Client: The target is 4-hydroxy-tetrahydrodipicolinate synthase from Novosphingobium aromaticivorans.

Target sequence: MFSGSIPALVTPFRDGAFDEKAFRRLVDWQIENGSSALVPCGTTGEASTLSNAEHHRVIEVCVEQAAGRVPVIAGCGSNDTMNALLHMNFSKKCGAQAALCVAPYYNRPSQAGIIAHFSYLAEHNDLPIVLYNVPGRTVTDILPETVCELAKRYPDKIIGIKDASGDLSRVTDHRMGIGKHFCQLSGDDELALPANAAGAVGCISVTANVAPRLCADFQAACAANDLEKARELNDKLYPLHYAMFEDASPGPVKYALSRVFADINEDLRLPMVPCNEAARKAVDAALVHAGLLELA

Starting minibinder: MSKKEKKDREKLLKKAKDMLEVYEAELEKETKKFNKGKANGDVTDEDEQEYENFKKWAERMIEITKEMIEELES

Computed backbone of the complex, before any changes:
């Protein structure tokens, strides 16, 4: 259902509020530069510090601005199953095409609990679900057999995974256990090349926020089985991938956007703060390396 | 419907009702703010368009939320 380069969109703020004008500009820019779908209100979108109303506003604005040009995969995950369902219900009615649902975090459910959580969501809403596994943030790991069980039980509802486990062997595990149709998207920019080689079809990307054309061209090269081109593009993007995490994300990517767009600031919500000087230097150097920032 | 399923449904219903109150309060607050600005001559064409966009959104969310509540109560 989804493939290619997909930004995990930042949520811009101004004077403590959602900066809708900046966000609409970013949506257009992403689409014009080859992004194949959009993810509002994911981790990079600071969903954890949005009120429910803000969360739904960002999703609605994203869908409205996209205007059917690309699908919207709305960030709907929560460690409270009913809250995740609430987000999915609003996202469906706003016109999102799928939900990105992170594994429940902090409360650390068992694999049986993970199955119960996603089974409930799949059974109580028609919006397709992309699972999001990111054990480094959640301390919850959706194991391959759990992914396979869910996808087999709900083949029309649990359609894919954003995998940020760092374990590339899982691409093959899922492929063998579910089939080639299961939509596998990398959640680690720096691992997207080998993930695509193993059968992933795209990346839900932090770097794509600031380098949408390059990330789109990279995914297109992977889809064409053009490894020489894919490696060349990966080399251009590689410093950006690391710079995005030189300090706590999404500080670095918001700083990078402020370097590219004069009217987009780097405002964050506590506990996130502007990135440190080392990250600012790494981002500037990476933008220059990628050809996205020119020093006159 | 099991006892657990009824309890889960009631929890979702409570969340939807809470969201309805939030949307209604936000619409009221922003409408009062806009009307005050208009009375003071402080509203630009851009401000008016932003308010109209917000109002359309809020009214849509209120409608969606009421529909969801009705479905959950039926």
């Amino acid at each position: 259902m989804f493939s290619g380069s997909i930004p995990a969109l930042v949520t811009p703020f101004r004077d403590g509020a959602f900066d809708e004008k900046a966000f609409r500009r970013l949506v257009d820019w992403q689409i014009e530069n080859g992004s194949s779908a959009l993810v509002p209100c994911g981790t990079t979108g600071e969903a954890s510090t949005l009120s429910n109303a803000e969360h739904h506003r960002v999703i609605e604005v994203c869908v409205e601005q996209a205007a059917g040009r690309v699908p919207v995969i709305a960030g709907c995950g929560s460690n409270d199953t009913m809250n995740a369902l609430l987000h999915m219900n609003f996202s469906k009615k706003c016109g999102a095409q799928a939900a990105l649902c992170v594994a429940p975090y902090y409360n650390r459910p068992s694999q049986a609990g993970i199955i119960a959580h996603f089974s409930y969501l799949a059974e109580h809403n028609d919006l397709p679900i992309v699972l999001y596994n990111v054990p480094g943030r959640t301390v919850t790991d959706i194991l391959p057999e759990t992914v396979c069980e869910l996808a087999k039980r709900y083949p029309d509802k649990i359609i894919g995974i954003k995998d940020a486990s760092g374990d590339l062997s899982r691409v093959t595990d899922h492929r063998m256990g579910i089939g080639k149709h299961f939509c596998q998207l990398s959640g680690d920019d720096e691992l997207a090349l080998p993930a695509n080689a193993a059968g992933a079809v795209g990346c839900i990307s932090v770097t794509a926020n600031v380098a949408p054309r390059l990330c789109a061209d990279f995914q297109a090269a992977c889809a064409a089985n053009d490894l020489e081109k894919a490696r060349e593009l990966n080399d251009k993007l590689y410093p950006l991938h690391y710079a995005m995490f030189e300090d706590a994300s999404p500080g670095p990517v918001k700083y990078a956007l402020s370097r590219v767009f004069a009217d987009i600031n780097e405002d964050l919500r506590l506990p996130m703060v502007p990135c440190n000087e080392a990250a600012r230097k790494a981002v500037d150097a990476a933008l220059v390396h990628a050809g996205l920032l020119e020093l006159a | 419907m099991s006892k657990k399923e009824k309890k889960d449904r009631e929890k979702l219903l409570k969340k939807a009702k809470d969201m309805l109150e939030v949307y209604e309060a936000e619409l009221e607050k922003e409408t009062k703010k806009f009307n005050k600005g208009k009375a003071n001559g402080d509203v630009t064409d851009e401000d008016e368009q932003e308010y109209e966009n917000f109002k359309k959104w809020a009214e849509r969310m209120i409608e969606i939320t009421k529909e969801m509540i009705e479905e959950l109560e039926s």

Consultant: All structures and outcomes here come from computational predictions scored at the interface, not from measurements.

Client: What happens with E50D and F54D in the binder's second helix?

Consultant: E50 has no stable target contact, while F54 rests against target R57. The variant is superior by the score and becomes the baseline. D54 forms a salt bridge with R57 and D50 stays uninvolved, so charge pairing is the likely reason, though neither mutation is tested alone.

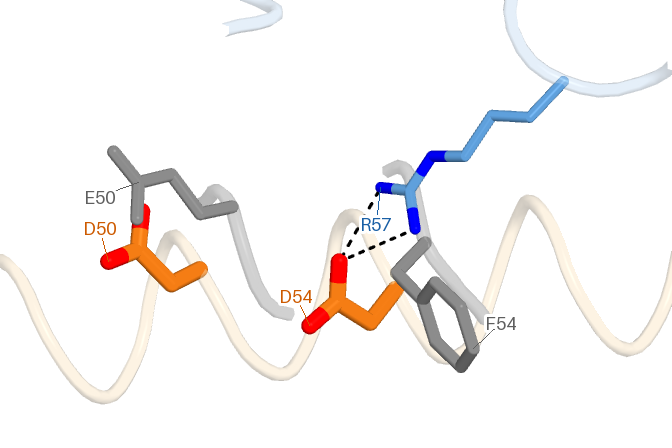
F54D and E50D with target R57, showing old side chains in gray, new ones in orange and target residues in blue. Dashes in these pictures mark polar contacts in a single prediction; only those that persist from model to model count as bonds in the text.

Client: What about D8N and W57F?

Consultant: D8, in the first helix, touches target M82 and Y120; W57, in the second, touches target A53, R57 and E60. This pair is superior by the score, so both carry forward. N8 keeps the same partners, while F57 exchanges target A53 for H56, and binder K11 gains target M82. The smaller ring may fit better, or removing the charge may help.

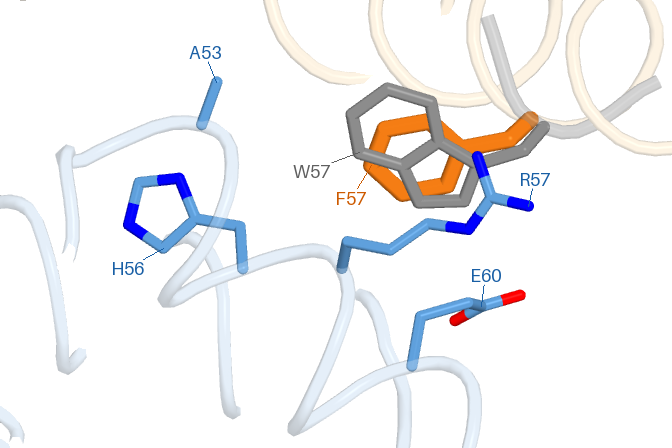
W57F with target A53, H56, R57 and E60.

Client: And F57Y with M61Q?

Consultant: F57 lies against target H56, R57 and E60, and M61 against target F90. By the score, the variant is inferior. Y57 hydrogen-bonds to target R24 and E64, and Q61 to the backbone of target A53, but binder M19, Y23 and T65 all lose F90. The new polar bonds apparently fail to repay the lost hydrophobic packing.

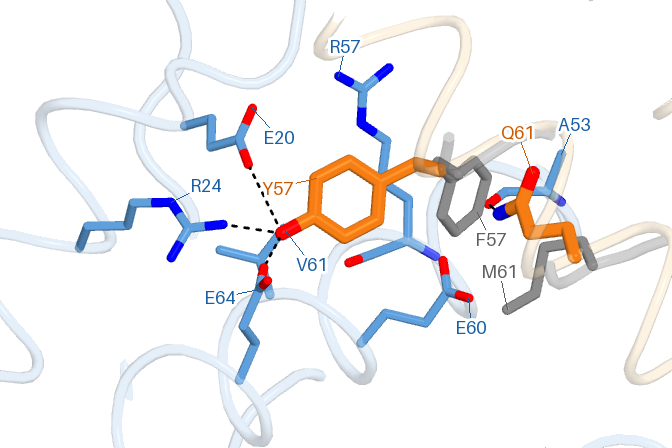
F57Y and M61Q with target residues including R24, A53 and E64.

Client: How do N8H and Y23F fare in the first helix?

Consultant: N8 touches target M82 and Y120. Y23 meets target A53 and F90 and hydrogen-bonds to target H56. The result is far inferior by the score, with no reliable placement of the binder. Losing the tyrosine hydroxyl could matter, but histidine's role cannot be separated.

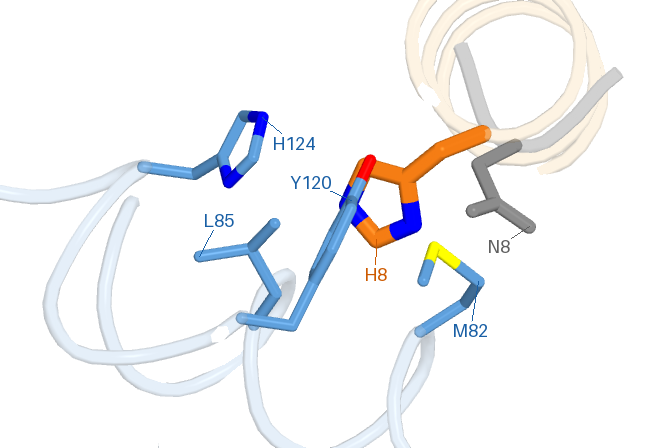
N8H overlaid on the baseline pose, with target M82, L85, Y120 and H124.

Client: What do L12V and K56P do?

Consultant: L12 sits against target L85 and L86, and K56 grazes target E64. This variant is far inferior by the score. V12 touches target M82 instead, and P56 has no lasting contact. Binder Y23 loses its hydrogen bond and D54 its salt bridge. Proline may distort the second helix, and valine may be too short to reach the leucines.

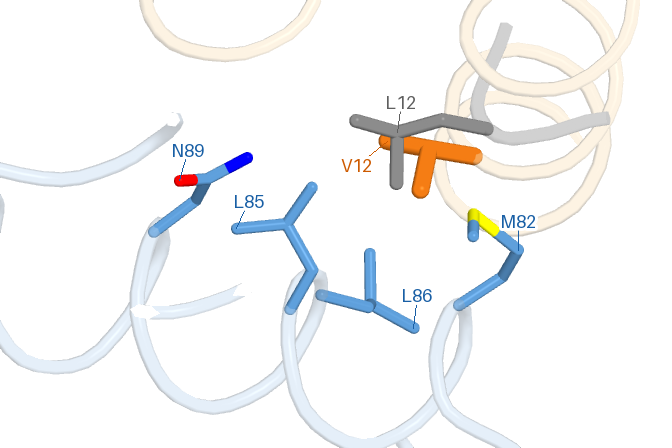
L12V with target M82, L85, L86 and N89.

Client: Suppose the mutations are F57M and M68F?

Consultant: F57 covers target H56, R57 and E60, while M68 touches target N89 and F90. The combination proves inferior by the score. On the target, M57 trades H56 for V61, and F68 trades F90 for L86. Binder M19, Y23 and T65 again lose F90, suggesting that packing around this ring is important.

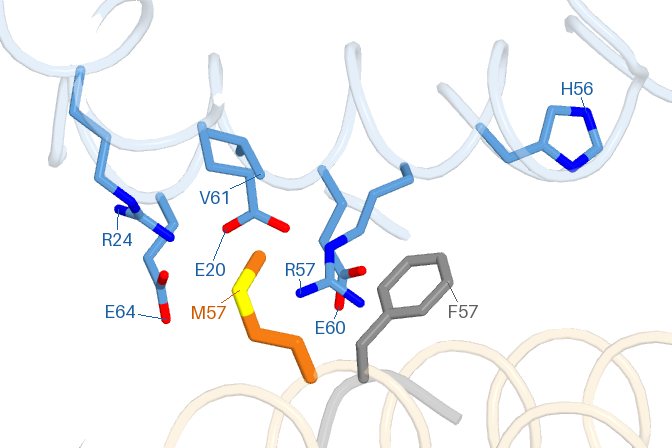
F57M with target residues including H56, R57, E60 and V61.

Client: And K15T together with R60W?

Consultant: K15 forms a salt bridge with target D80 and lies along M82, N83 and L86. R60 pairs with target E60 and hydrogen-bonds to the backbone of target K93. The variant is far inferior by the score and has no dependable pose. Removing both positive charges, or adding a bulky indole, could be responsible.

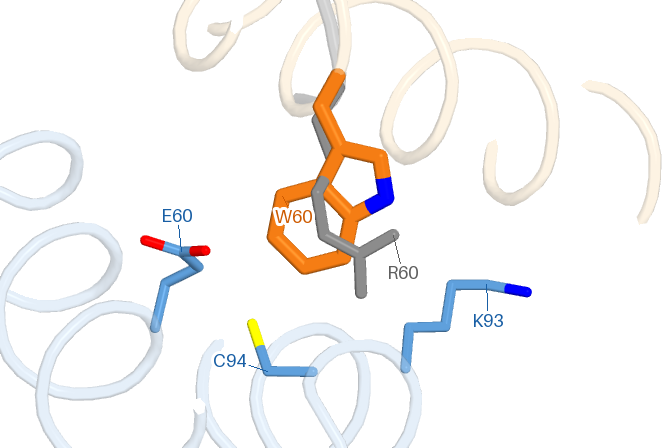
R60W with target E60, K93 and C94.

Client: What about E46L and R60K?

Consultant: E46 forms a salt bridge with target K21, and R60 engages target E60 and K93. The score is about level, so the baseline stays. L46 has no persistent contact; K60 keeps the E60 bridge but loses the backbone bond. Both lost interactions therefore seem dispensable here.

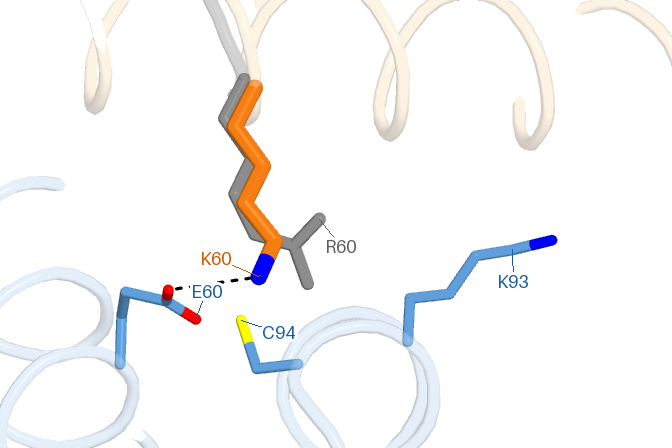
R60K with target E60, K93 and C94.

Client: How does Y23F do alongside D54E?

Consultant: Y23 bonds to target H56 and touches A53 and F90, while D54 pairs with target R57. By the score, this is far inferior. F23 retains the packing without the hydrogen bond, and E54 loses contact, although binder E26 picks up R57. The hydroxyl, the acid's length or both may matter, however conservative the mutations look.

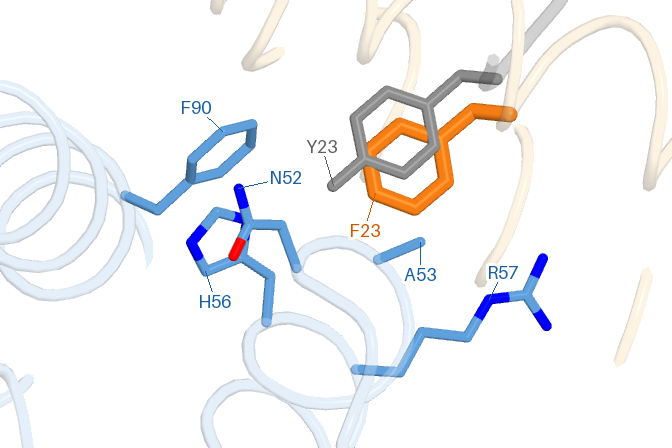
Y23F with target N52, A53, H56, R57 and F90.

Client: What comes of V22A and R60Y?

Consultant: V22 only brushes target A53, whereas R60 holds target E60 and the K93 backbone. The variant comes out far inferior by the score, and its placement is uncertain. Since lysine is tolerated at binder position 60, an aromatic ring may suit it poorly, though neither ring is tested alone.

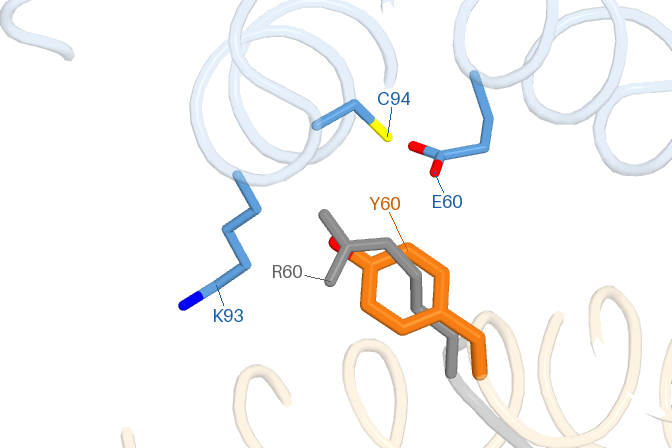
R60Y with target E60, K93 and C94.

Client: And T65S with M68L, in the second helix?

Consultant: Both original residues touch target F90, and M68 also meets N89. Superior by the score, this variant becomes the baseline. S65 just grazes F90 and L68 keeps only N89. Binder M19 gains target L86, while binder R60 loses its salt bridge. Shorter side chains may let the helices settle differently, but the contacts do not clearly explain the gain.

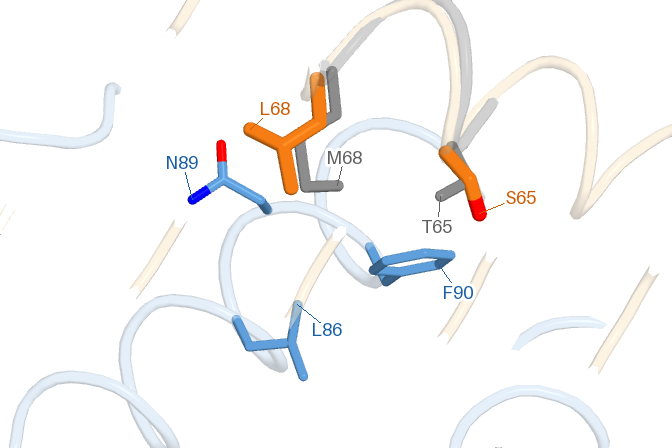
M68L and T65S with target L86, N89 and F90.

Client: What about L12Q and K15M?

Consultant: L12 touches target L85 and L86; K15 pairs with target D80 and lies along M82, N83 and L86. The score is essentially unchanged, and neither mutation is kept. Q12 touches target M82 and L85 and hydrogen-bonds to N89 and the M82 backbone. M15 preserves lysine's packing, and binder L68 gains target F90. These additions may offset the lost salt bridge.

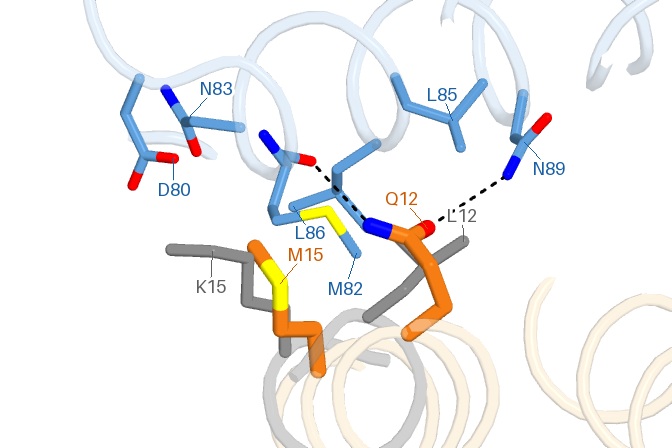
L12Q and K15M with target D80, M82, N83, L85, L86 and N89.

Client: How do D42T and E52L compare?

Consultant: Neither D42, in the binder's loop, nor E52, in its second helix, consistently touches the target. The variant roughly ties by the score, leaving the baseline in place. The replacements make no stable contact either, which probably explains the tie.

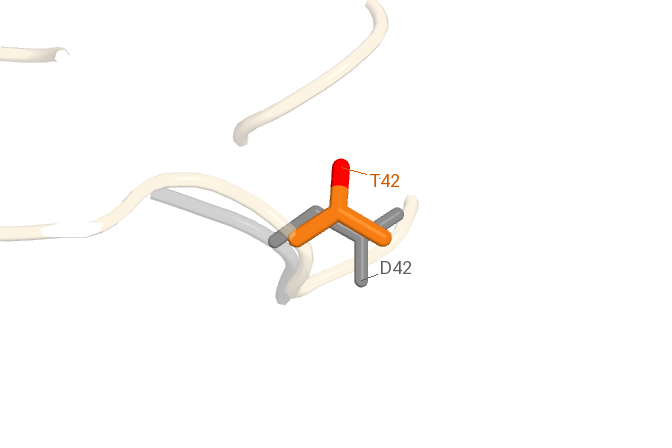
D42T, with no target residue near enough to draw.

Client: And N8S with K15F?

Consultant: N8 meets target M82 and Y120, and K15 spans target D80, M82, N83 and L86. This pair is far inferior by the score. The binder shifts, and neither new residue holds a contact. Binder M19 loses target F90, and binder E46 loses target K21. A rigid ring may not fit where flexible lysine or methionine does, though serine could contribute.

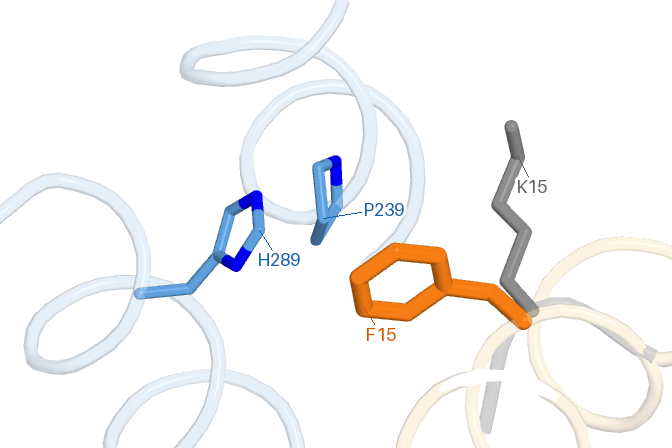
K15F with the baseline binder overlaid on the new pose, near target P239 and H289.

Client: What happens with E46Q and E71I?

Consultant: Both glutamates form salt bridges, E46 with target K21 and E71 with target K93. By the score the variant is far inferior, and no trustworthy pose emerges. Because an earlier variant tolerates leucine at binder position 46, suspicion falls more on E71I, without proof.

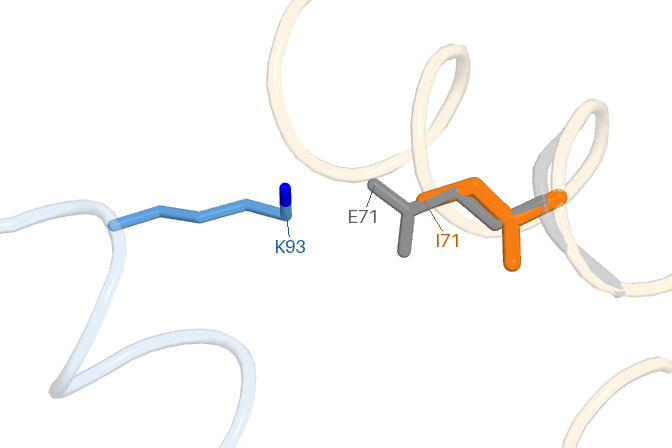
E71I overlaid on the baseline pose, with target K93.

Client: What about E67F and L68V?

Consultant: E67 also pairs with target K93, and L68 touches target N89. The outcome is far inferior by the score. F67 merely skims K93, while V68 touches target N89 and F90 and binder R60 regains its salt bridge. Losing an acid beside K93 plausibly outweighs those gains, although valine also tends to destabilize helices.

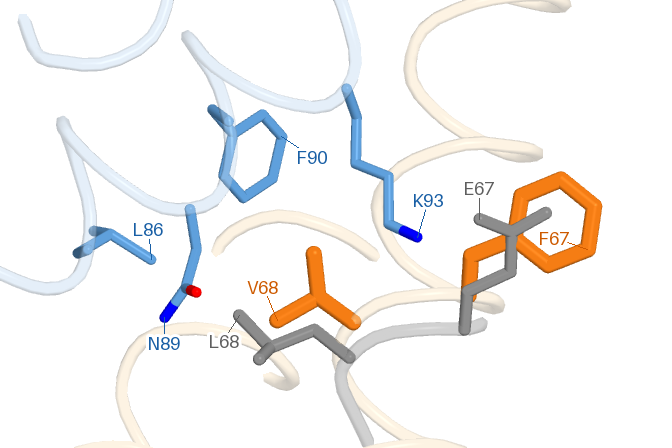
L68V and E67F with target L86, N89, F90 and K93.

Client: And F57W with E71F?

Consultant: F57 rests on target H56, R57 and E60, and E71 pairs with target K93. This variant is far inferior by the score and cannot be placed with confidence. The starting binder accommodates W57, so replacing the acid at position 71 is the likelier cause, though tryptophan may add to it.

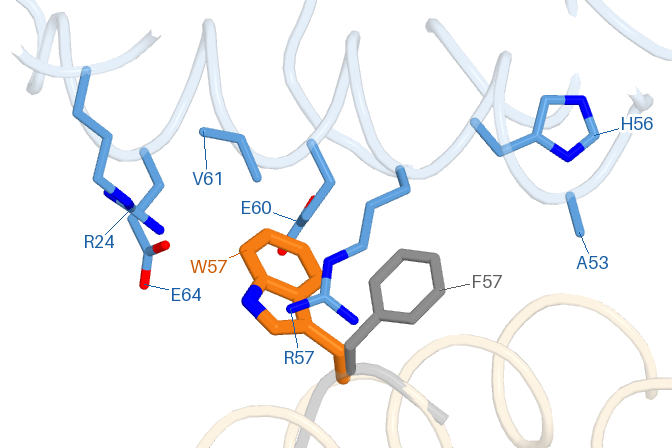
F57W overlaid on the baseline pose, with target residues including H56, R57 and E60.

Client: Which design is best overall?

Consultant: The one carrying D8N, E50D, F54D, W57F, T65S and M68L. It is far superior to the start by the score, and its interface is confidently predicted.

Its sequence is: MSKKEKKNREKLLKKAKDMLEVYEAELEKETKKFNKGKANGDVTDEDEQDYENDKKFAERMIEISKELIEELES

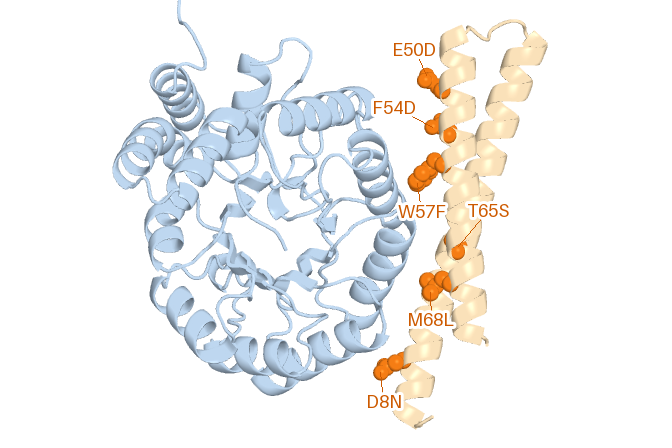
The final complex, with the target pale blue, the binder pale orange and side chains that differ from the start as orange spheres.

Client: What does this target want from a binder?

Consultant: The predictions favor a hydrophobic center bordered by matched charges. Binder M19, Y23, M61 and I64 surround target F90, with the tyrosine also bonding to target H56. Binder N8, K11, L12 and K15 cover the patch around target M82 and L86, where position 15 seems to suit a long, flexible side chain. The favored design also has phenylalanine at 57, serine at 65 and leucine at 68.

Around that center, the predictions favor binder aspartate at 54 facing target R57, glutamates at 67 and 71 facing target K93, and arginine or lysine at 60. The salt bridges to target K21 and D80 look more negotiable.

They disfavor aromatic rings at binder positions 15 and 60, hydrophobic replacements at 67 and 71, removing the Y23 hydroxyl, proline within the second helix, and changes that pull the first helix off target F90. Since every variant pairs mutations, each preference for a single position remains an inference.